# Seventeen Mutants of a Minibinder, Taken in Turn

The target is the transporter-associated domain-containing protein from Gammaproteobacteria bacterium, possibly one domain of it, and the binder is an 85-residue minibinder.

Target sequence: MDIMPQADGTFMLEGSMMIRDINRRIDWDLPTDGPKTLSGLILETAQSIPESNVGITIGPYRLETVLIKDNVVKMAKAERIELETDEEEEED

Starting binder sequence: MIERYEVTIRVPTGAAEALEEVLRKHLPPEWIESVRIEEGEEESDVILRLSSEEGEEAMKKAVRVASAFAGENGGKIAAIEELPQ

A model of the two together, with the target as the first chain:
Amino acid sequence: MDIMPQADGTFMLEGSMMIRDINRRIDWDLPTDGPKTLSGLILETAQSIPESNVGITIGPYRLETVLIKDNVVKMAKAERIELETDEEEEED
Amino acid sequence: MIERYEVTIRVPTGAAEALEEVLRKHLPPEWIESVRIEEGEEESDVILRLSSEEGEEAMKKAVRVASAFAGENGGKIAAIEELPQ
């Protein structure tokens, strides 16, 4: 239900939020062709129910769980990473 | 059943006491097990422990109150943990 912007530009989100509602409210494009909720998206992408918090990346979006309880992501932090990834190459 | 949570909020040093006041003002006092402040040079951690039969709803309300304060004052929710009974 709530989207809670944080001072560092990330959002704190309830895992029960519908993905399409998240997309509509903050103008994001998280995939909507699978799970309906943020919790479902994170758990499906992680391919397990982790015992500790995990992070996943989907396109430009980084999603990190903050609280997992009863096999459900209750709270997660989300951010959109627009910056190019720095690639480190070592020459031999 | 009583559920316990620990919410850690990181705010600029100087805002931590104000955050404690806001939490104590807007949350039922019976939910608040303790509030501890770990002061740093530029940032402080406000560590709220909740104990409530409202469980997740108490934790969610605390996070909403803390997030509103953090958004106005340059802070963030740093961690949320369920504590054992």
């Amino acid at each position: 239900m709530d989207i809670m912007p944080q001072a560092d530009g990330t959002f704190m989100l309830e895992g029960s939020m519908m993905i399409r509602d998240i997309n509509r409210r903050i103008d994001w494009d998280l995939p909507t062709d699978g799970p309906k909720t943020l919790s479902g998206l994170i758990l499906e992408t992680a391919q397990s129910i982790p015992e500790s918090n995990v992070g996943i990346t989907i396109g430009p979006y980084r999603l990190e769980t903050v609280l997992i309880k009863d096999n459900v992501v209750k709270m997660a932090k989300a951010e959109r990473i627009e910056l190019e990834t720095d690639e480190e190459e070592e020459e031999d | 059943m009583i559920e316990r949570y620990e919410v850690t909020i990181r705010v600029p040093t100087g805002a931590a006491e104000a955050l404690e006041e806001v939490l104590r003002k807007h949350l039922p006092p019976e939910w608040i097990e303790s509030v501890r402040i770990e002061e740093g040079e530029e940032e402080s951690d406000v560590i709220l422990r909740l104990s409530s039969e409202e469980g997740e709803e108490a934790m969610k309300k605390a996070v909403r109150v803390a997030s509103a304060f953090a958004g106005e004052n340059g802070g963030k929710i740093a961690a949320i943990e369920e504590l054992p009974q």

Every structure and every change in binding described here is a computer model's prediction; none has been observed in an experiment.

## 1. K60Y/K76Y

The first mutant carries two mutations, K60Y in helix 2 and K76Y in strand 4. In the starting binder, K60 lies against the target's E14 and forms a salt bridge with it. K76 only grazes the target's Q6 and D8.

The K60Y/K76Y variant is predicted to bind the target better, so it becomes the working design. Y60 now rests against E14 and also reaches the target's M75, while Y76 makes fuller contact with Q6 and D8. The likely reason is that tyrosine's broad aromatic ring covers more surface than lysine's slim chain, enough to offset a lost salt bridge. The two mutations arrive together, so neither can claim the gain.

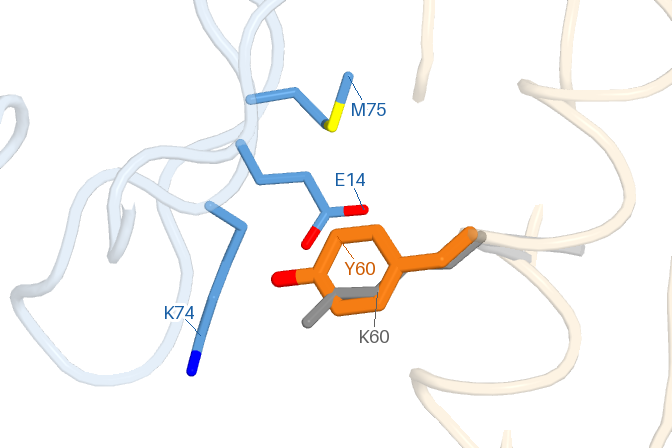
Close-up of K60Y, with the old side chain in gray, the new one in orange and the target's E14, K74 and M75 in blue. Here and below, any dashes link polar atoms that lie close in one sampled model; a bond that most other predictions lack is treated as absent in the text.

## 2. A70P

Next comes A70P, near the end of helix 2. In the working design, A70 makes only slight contact with the target's A7.

With A70P in place, the binder is predicted to underperform the working design, which stays as it was. P70 has no lasting contact with the target. Elsewhere, the binder's S67 loses its contact with the target's M4, R64 loses its salt bridge with E14, and the backbone hydrogen bond between G75 and the target's A7 disappears. Proline fits poorly within a helix, so a disturbed backbone may lie behind these losses.

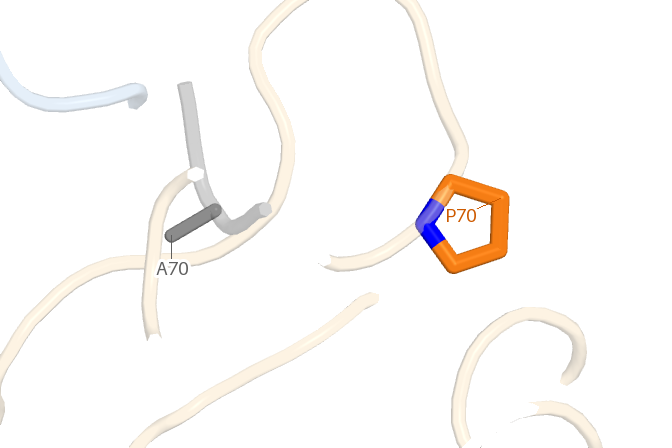
Close-up of A70P, with the old binder laid onto the new pose.

## 3. V63W

V63W also falls in helix 2. The valine it replaces sits against the target's M4.

V63W is expected to weaken binding, and by a large margin, so V63 stays. The model doesn't settle on a reliable placement for this mutant, which leaves no new contacts to interpret. A plausible inference is size: tryptophan is far bulkier than valine, and the space beside M4 may not accommodate it.

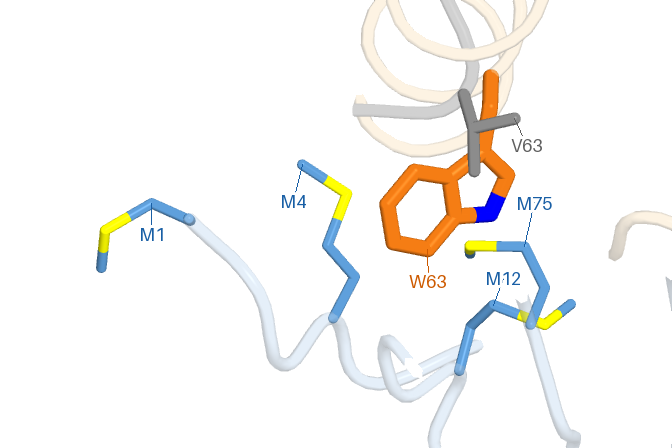
Close-up of V63W, with the target's M1, M4, M12 and M75.

## 4. R64L

One position along helix 2, R64L replaces an arginine that lies against the target's D2 and M4 and forms a salt bridge with E14.

The R64L variant's affinity probably sinks below that of the working design, and the arginine is kept. L64 still touches D2 and M4, but the salt bridge is gone. Two other binder residues, Y5 and E82, pick up polar contacts with the target's K69, apparently without making up the difference. Leucine has no charge to offer the acidic D2 and E14, which probably explains the loss.

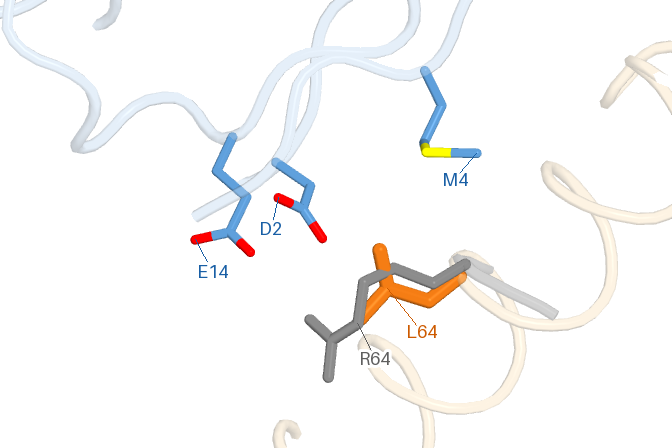
Close-up of R64L, with the target's D2, M4 and E14.

## 5. E82D

E82D moves us to strand 4, where E82 lies alongside the target's K69.

E82D in the binder, when compared with the working design, produces equivalent binding by the model's estimate. The mutation isn't carried forward. D82 now touches the target's L67 instead of K69. Around it, the binder's Y5 gains a hydrogen bond to K69 while E56 loses its salt bridge with that same lysine. Aspartate keeps the negative charge on a shorter chain, which may be why so little changes overall.

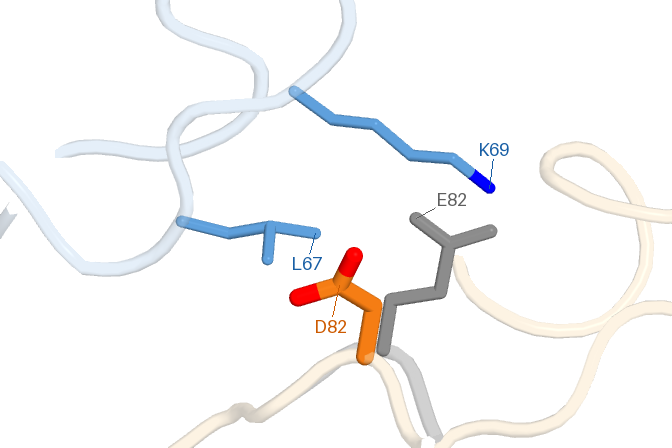
Close-up of E82D, with the target's L67 and K69.

## 6. Y60S

Y60S returns to a position already changed once. In the working design, Y60 rests against the target's E14 and M75.

Introduced into this binder, Y60S is a predicted setback for binding, so the tyrosine remains. S60 forms a hydrogen bond with E14 but no longer reaches M75. The binder's R64 also loses its salt bridge with E14 and its contact with M4. Serine is small and has no ring, so one hydrogen bond probably can't replace the surface that tyrosine covered.

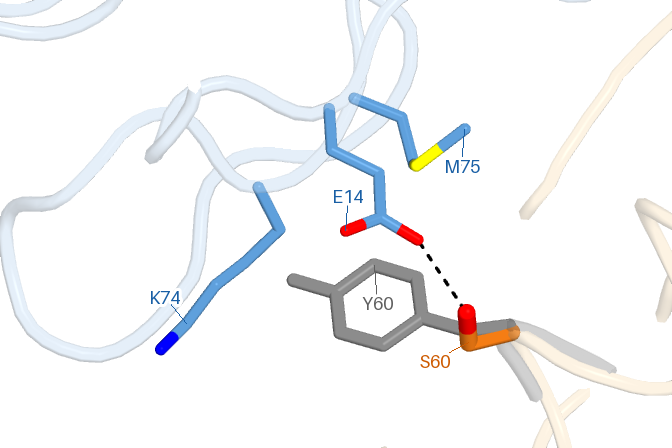
Close-up of Y60S, with the target's E14, K74 and M75.

## 7. Y76N

Y76N likewise revisits a changed position. Y76, in strand 4, lies against the target's Q6 and D8.

The Y76N variant is predicted to bind the target about as well as the working design, which goes forward unchanged. N76 keeps its contact with Q6 and D8, and its side chain adds hydrogen bonds to the backbone of the target's A7 and D8. Asparagine gives up the aromatic ring but brings a polar group, and the two effects may roughly cancel.

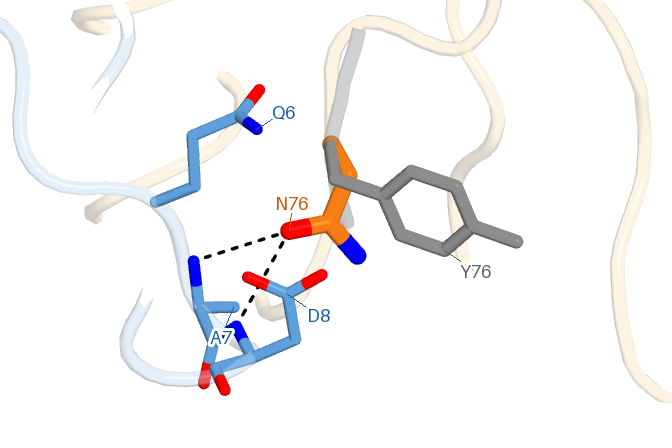
Close-up of Y76N, with the target's Q6, A7 and D8.

## 8. E3V

In strand 1, E3V replaces a glutamate that forms a salt bridge with the target's K69.

With E3V in place, the binder is predicted to underperform the working design, and E3 is retained. V3 hardly meets K69. The binder's E82 gains a salt bridge with that lysine, but E56 loses its own. Valine is uncharged and can't pair with a lysine, so the missing negative charge is the probable cause.

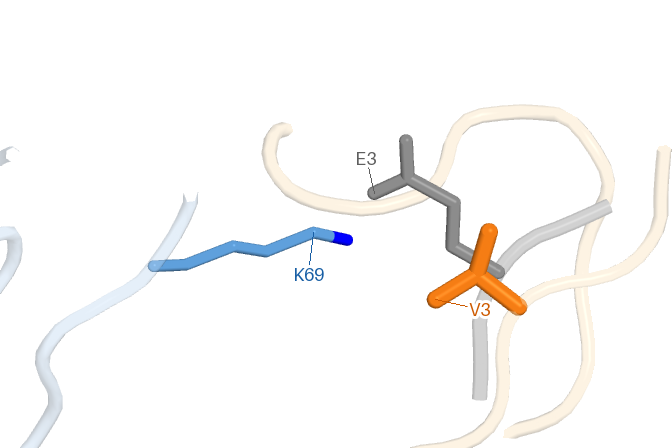
Close-up of E3V, with the target's K69.

## 9. G71Y

G71Y lies at the end of helix 2. G71 is close to the target's P5, Q6 and A7 but makes only light contact with them.

G71Y is expected to improve binding, and this mutant becomes the new working design. Y71 settles against all three of those residues. There is a price: the backbone hydrogen bond between the binder's G75 and the target's A7 is lost, as is Y76's contact with D8. Glycine has no side chain, so the likely benefit is the new surface that the tyrosine ring covers.

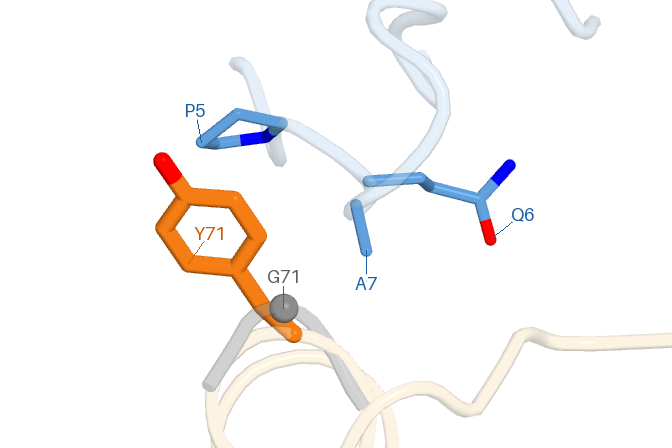
Close-up of G71Y, with the target's P5, Q6 and A7.

## 10. E56D

E56D is the first mutation tested on the updated design. E56, in helix 2, forms salt bridges with the target's K69 and K74 and lies against K74. It also sits near the target's D70, which carries the same charge.

The E56D variant's affinity probably stays level with that of the working design, and E56 is kept. D56 retains both salt bridges and the contact with K74, and the nearby like charge is no longer a feature. Because the acidic group and its lysine partners are preserved, a similar result is reasonable.

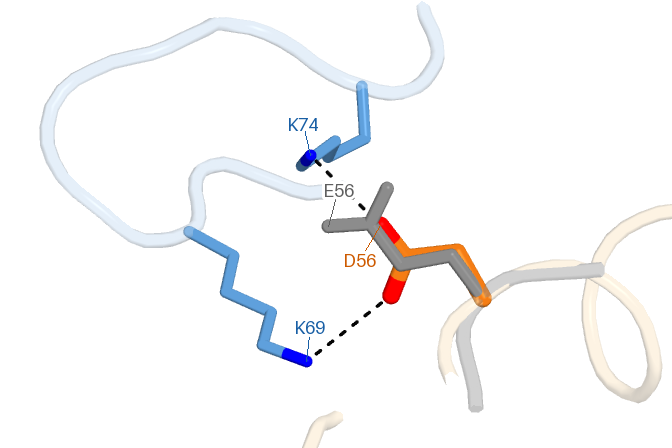
Close-up of E56D, with the target's K69 and K74.

## 11. A66V

A66V is also in helix 2, at a residue with no lasting contact with the target.

A66V in the binder, when compared with the working design, produces looser binding in the model, so the alanine stays. V66 gains no target contact of its own. Elsewhere, the binder's Y60 loses its contact with the target's K74, and Y71 loses its contact with A7. These shifts are indirect, and the contacts alone don't explain why the extra bulk is unfavorable.

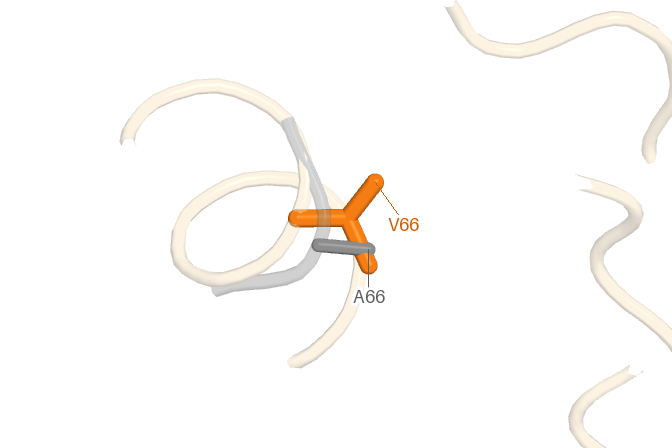
Close-up of A66V.

## 12. A79S

A79S is in strand 4, where A79 has no lasting contact with the target.

Introduced into this binder, A79S is predicted to be a neutral change for binding, and it isn't carried forward. S79 comes just within reach of the target's V66. The backbone hydrogen bond between G75 and A7 returns, while Y71 loses its contact with A7. Alanine and serine are close in size, so a small effect is unsurprising.

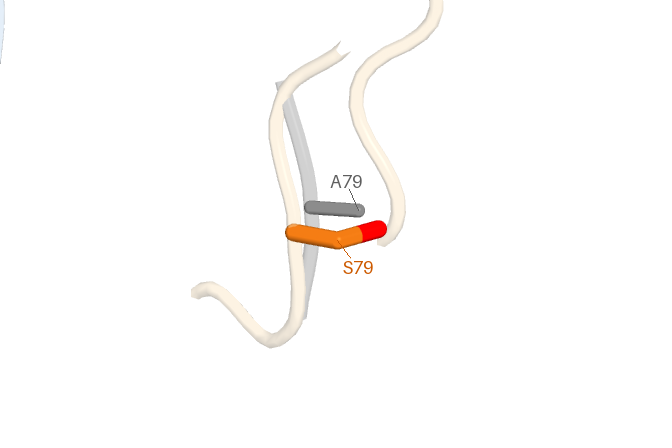
Close-up of A79S.

## 13. R64M

R64M brings a second replacement for the arginine that lies against the target's D2 and M4 and pairs with E14.

The R64M variant is predicted to bind the target worse, so R64 remains in the working design. M64 keeps only a light contact with M4, and the contact with D2 and the salt bridge with E14 are both gone. As with R64L, an uncharged side chain replaces a positive one beside acidic residues, and that shared loss is the likeliest reason.

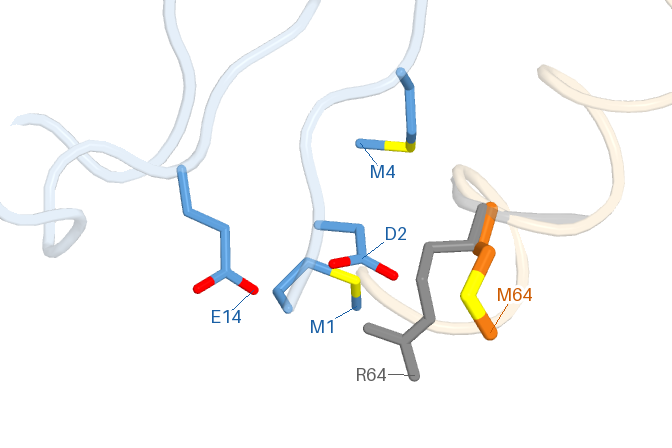
Close-up of R64M, with the target's M1, D2, M4 and E14.

## 14. V63I

V63I replaces the valine beside the target's M4 with a slightly larger relative.

With V63I in place, the binder is predicted to underperform the working design, which again stands. I63 still touches M4, but the binder's Y60 loses its contact with the target's K74, including a hydrogen bond to that residue's backbone. Isoleucine is just as greasy as valine, so size is the likelier problem, in keeping with the much larger drop for V63W.

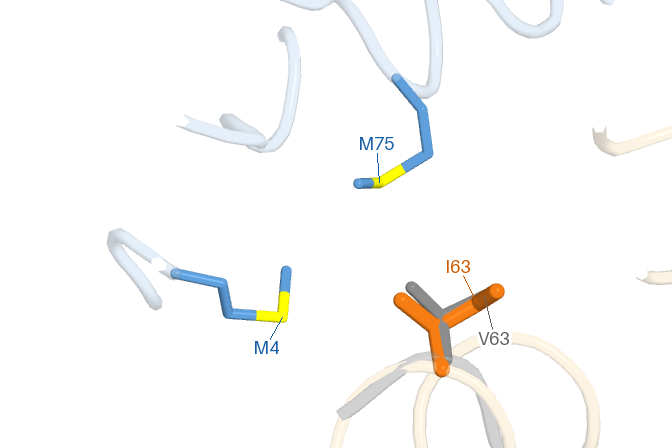
Close-up of V63I, with the target's M4 and M75.

## 15. E3D/I80L

This mutant pairs E3D in strand 1 with I80L in strand 4. E3 forms a salt bridge with the target's K69, and I80 sits against V66, L67 and M75.

E3D/I80L is expected to weaken binding, and neither mutation is kept. Yet D3 still pairs with K69, and L80 still touches the same three residues. The binder's E56 does lose its salt bridge with K69, but Y5 and E82 gain polar contacts there. The contacts don't account for the result, and the pairing hides which mutation matters more.

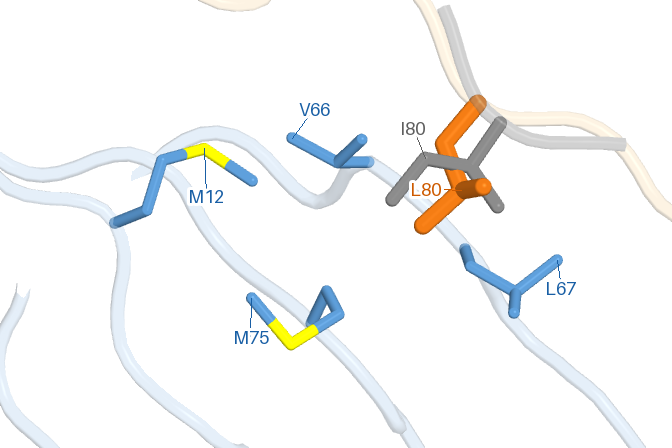
Close-up of I80L, with the target's M12, V66, L67 and M75.

## 16. Y5R/M59I

Another pair follows: Y5R in strand 1 and M59I in helix 2. Y5 lies against the target's L67, and M59 against both L67 and M75.

The Y5R/M59I variant's affinity probably sinks far below that of the working design, so both original residues stay. The model finds no dependable placement for the mutant, and no new contacts can be read. Y5R does put a positive charge where the target already has K69, which may contribute, but the mutations aren't separated.

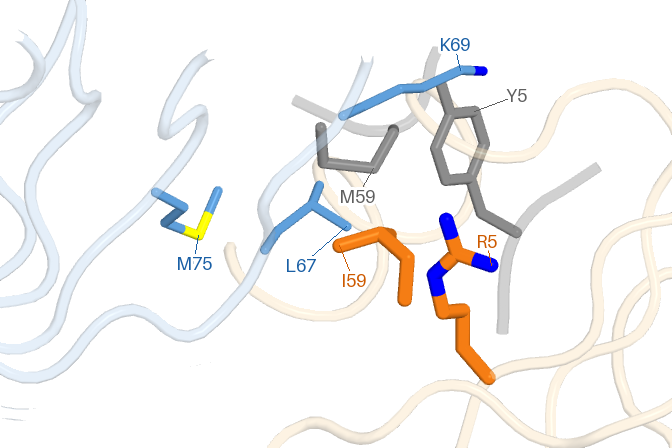
Close-up of M59I and Y5R, with the target's L67, K69 and M75.

## 17. V35I

V35I is in strand 2, at a residue with no lasting contact with the target.

V35I in the binder, when compared with the working design, produces tighter binding by prediction, and the mutation is carried forward. I35 doesn't touch the target either. Elsewhere, the binder's S67 gains a hydrogen bond to the target's Q6, the backbone bond between G75 and A7 returns, and Y76 regains D8, while Y71 lets go of A7. Similar rearrangements accompany the neutral E56D, so the contacts don't clearly explain the gain.

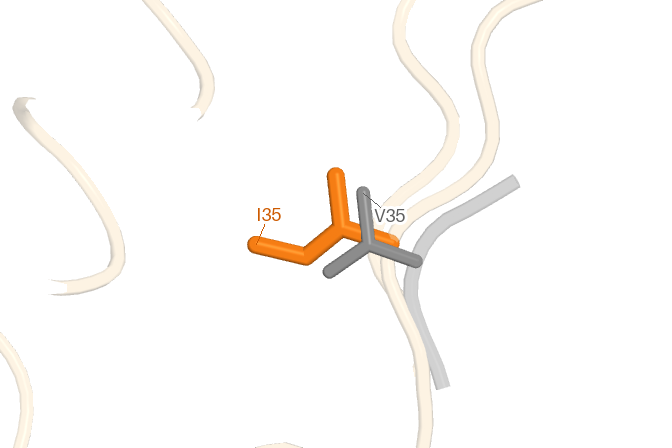
Close-up of V35I.

## What this target wants from a binder

The overall best is this last mutant, which combines K60Y, K76Y, G71Y and V35I and is predicted to bind far better than the starting binder.

Final binder sequence: MIERYEVTIRVPTGAAEALEEVLRKHLPPEWIESIRIEEGEEESDVILRLSSEEGEEAMYKAVRVASAFAYENGGYIAAIEELPQ

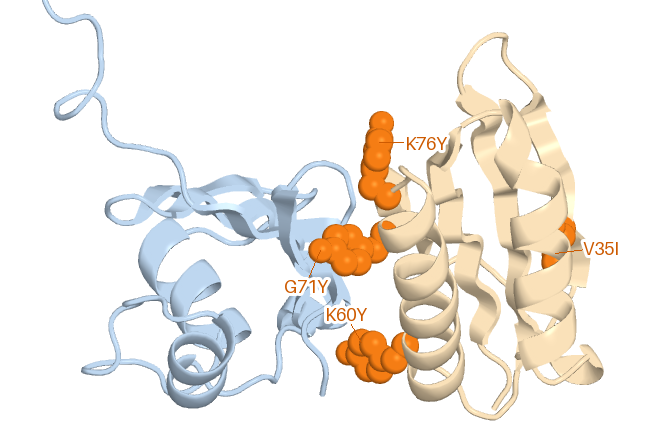
The whole final complex, with the target in pale blue, the binder in pale orange and the side chains that differ from the start as orange spheres.

The predictions favor matching charge along the edges of the interface. The target's K69 and K74 call for acidic binder residues at positions 3, 56 and 82. Aspartate serves about as well as glutamate at 56 and 82; at 3, valine is unfavorable, and aspartate was tried only alongside I80L. Across from D2 and E14, position 64 favors arginine, since both leucine and methionine lose ground.

They also favor aromatic surface at positions 60 and 71. At 60, tyrosine is preferred to serine, though its advantage over lysine was seen only together with K76Y. Position 76 is more tolerant, with tyrosine and asparagine about equal.

Greasy contacts fill the middle: Y5, M59 and I80 meet L67, with M59 and I80 also reaching M75. Their replacements were tested only in pairs, so how much each matters remains open. Position 63, beside M4, favors a side chain no larger than valine.

What the predictions advise against is proline at 70, added bulk at 63 or 66, and uncharged side chains at 3 or 64. V35I is a reminder that a residue away from the interface can matter too, even when the contacts don't show why.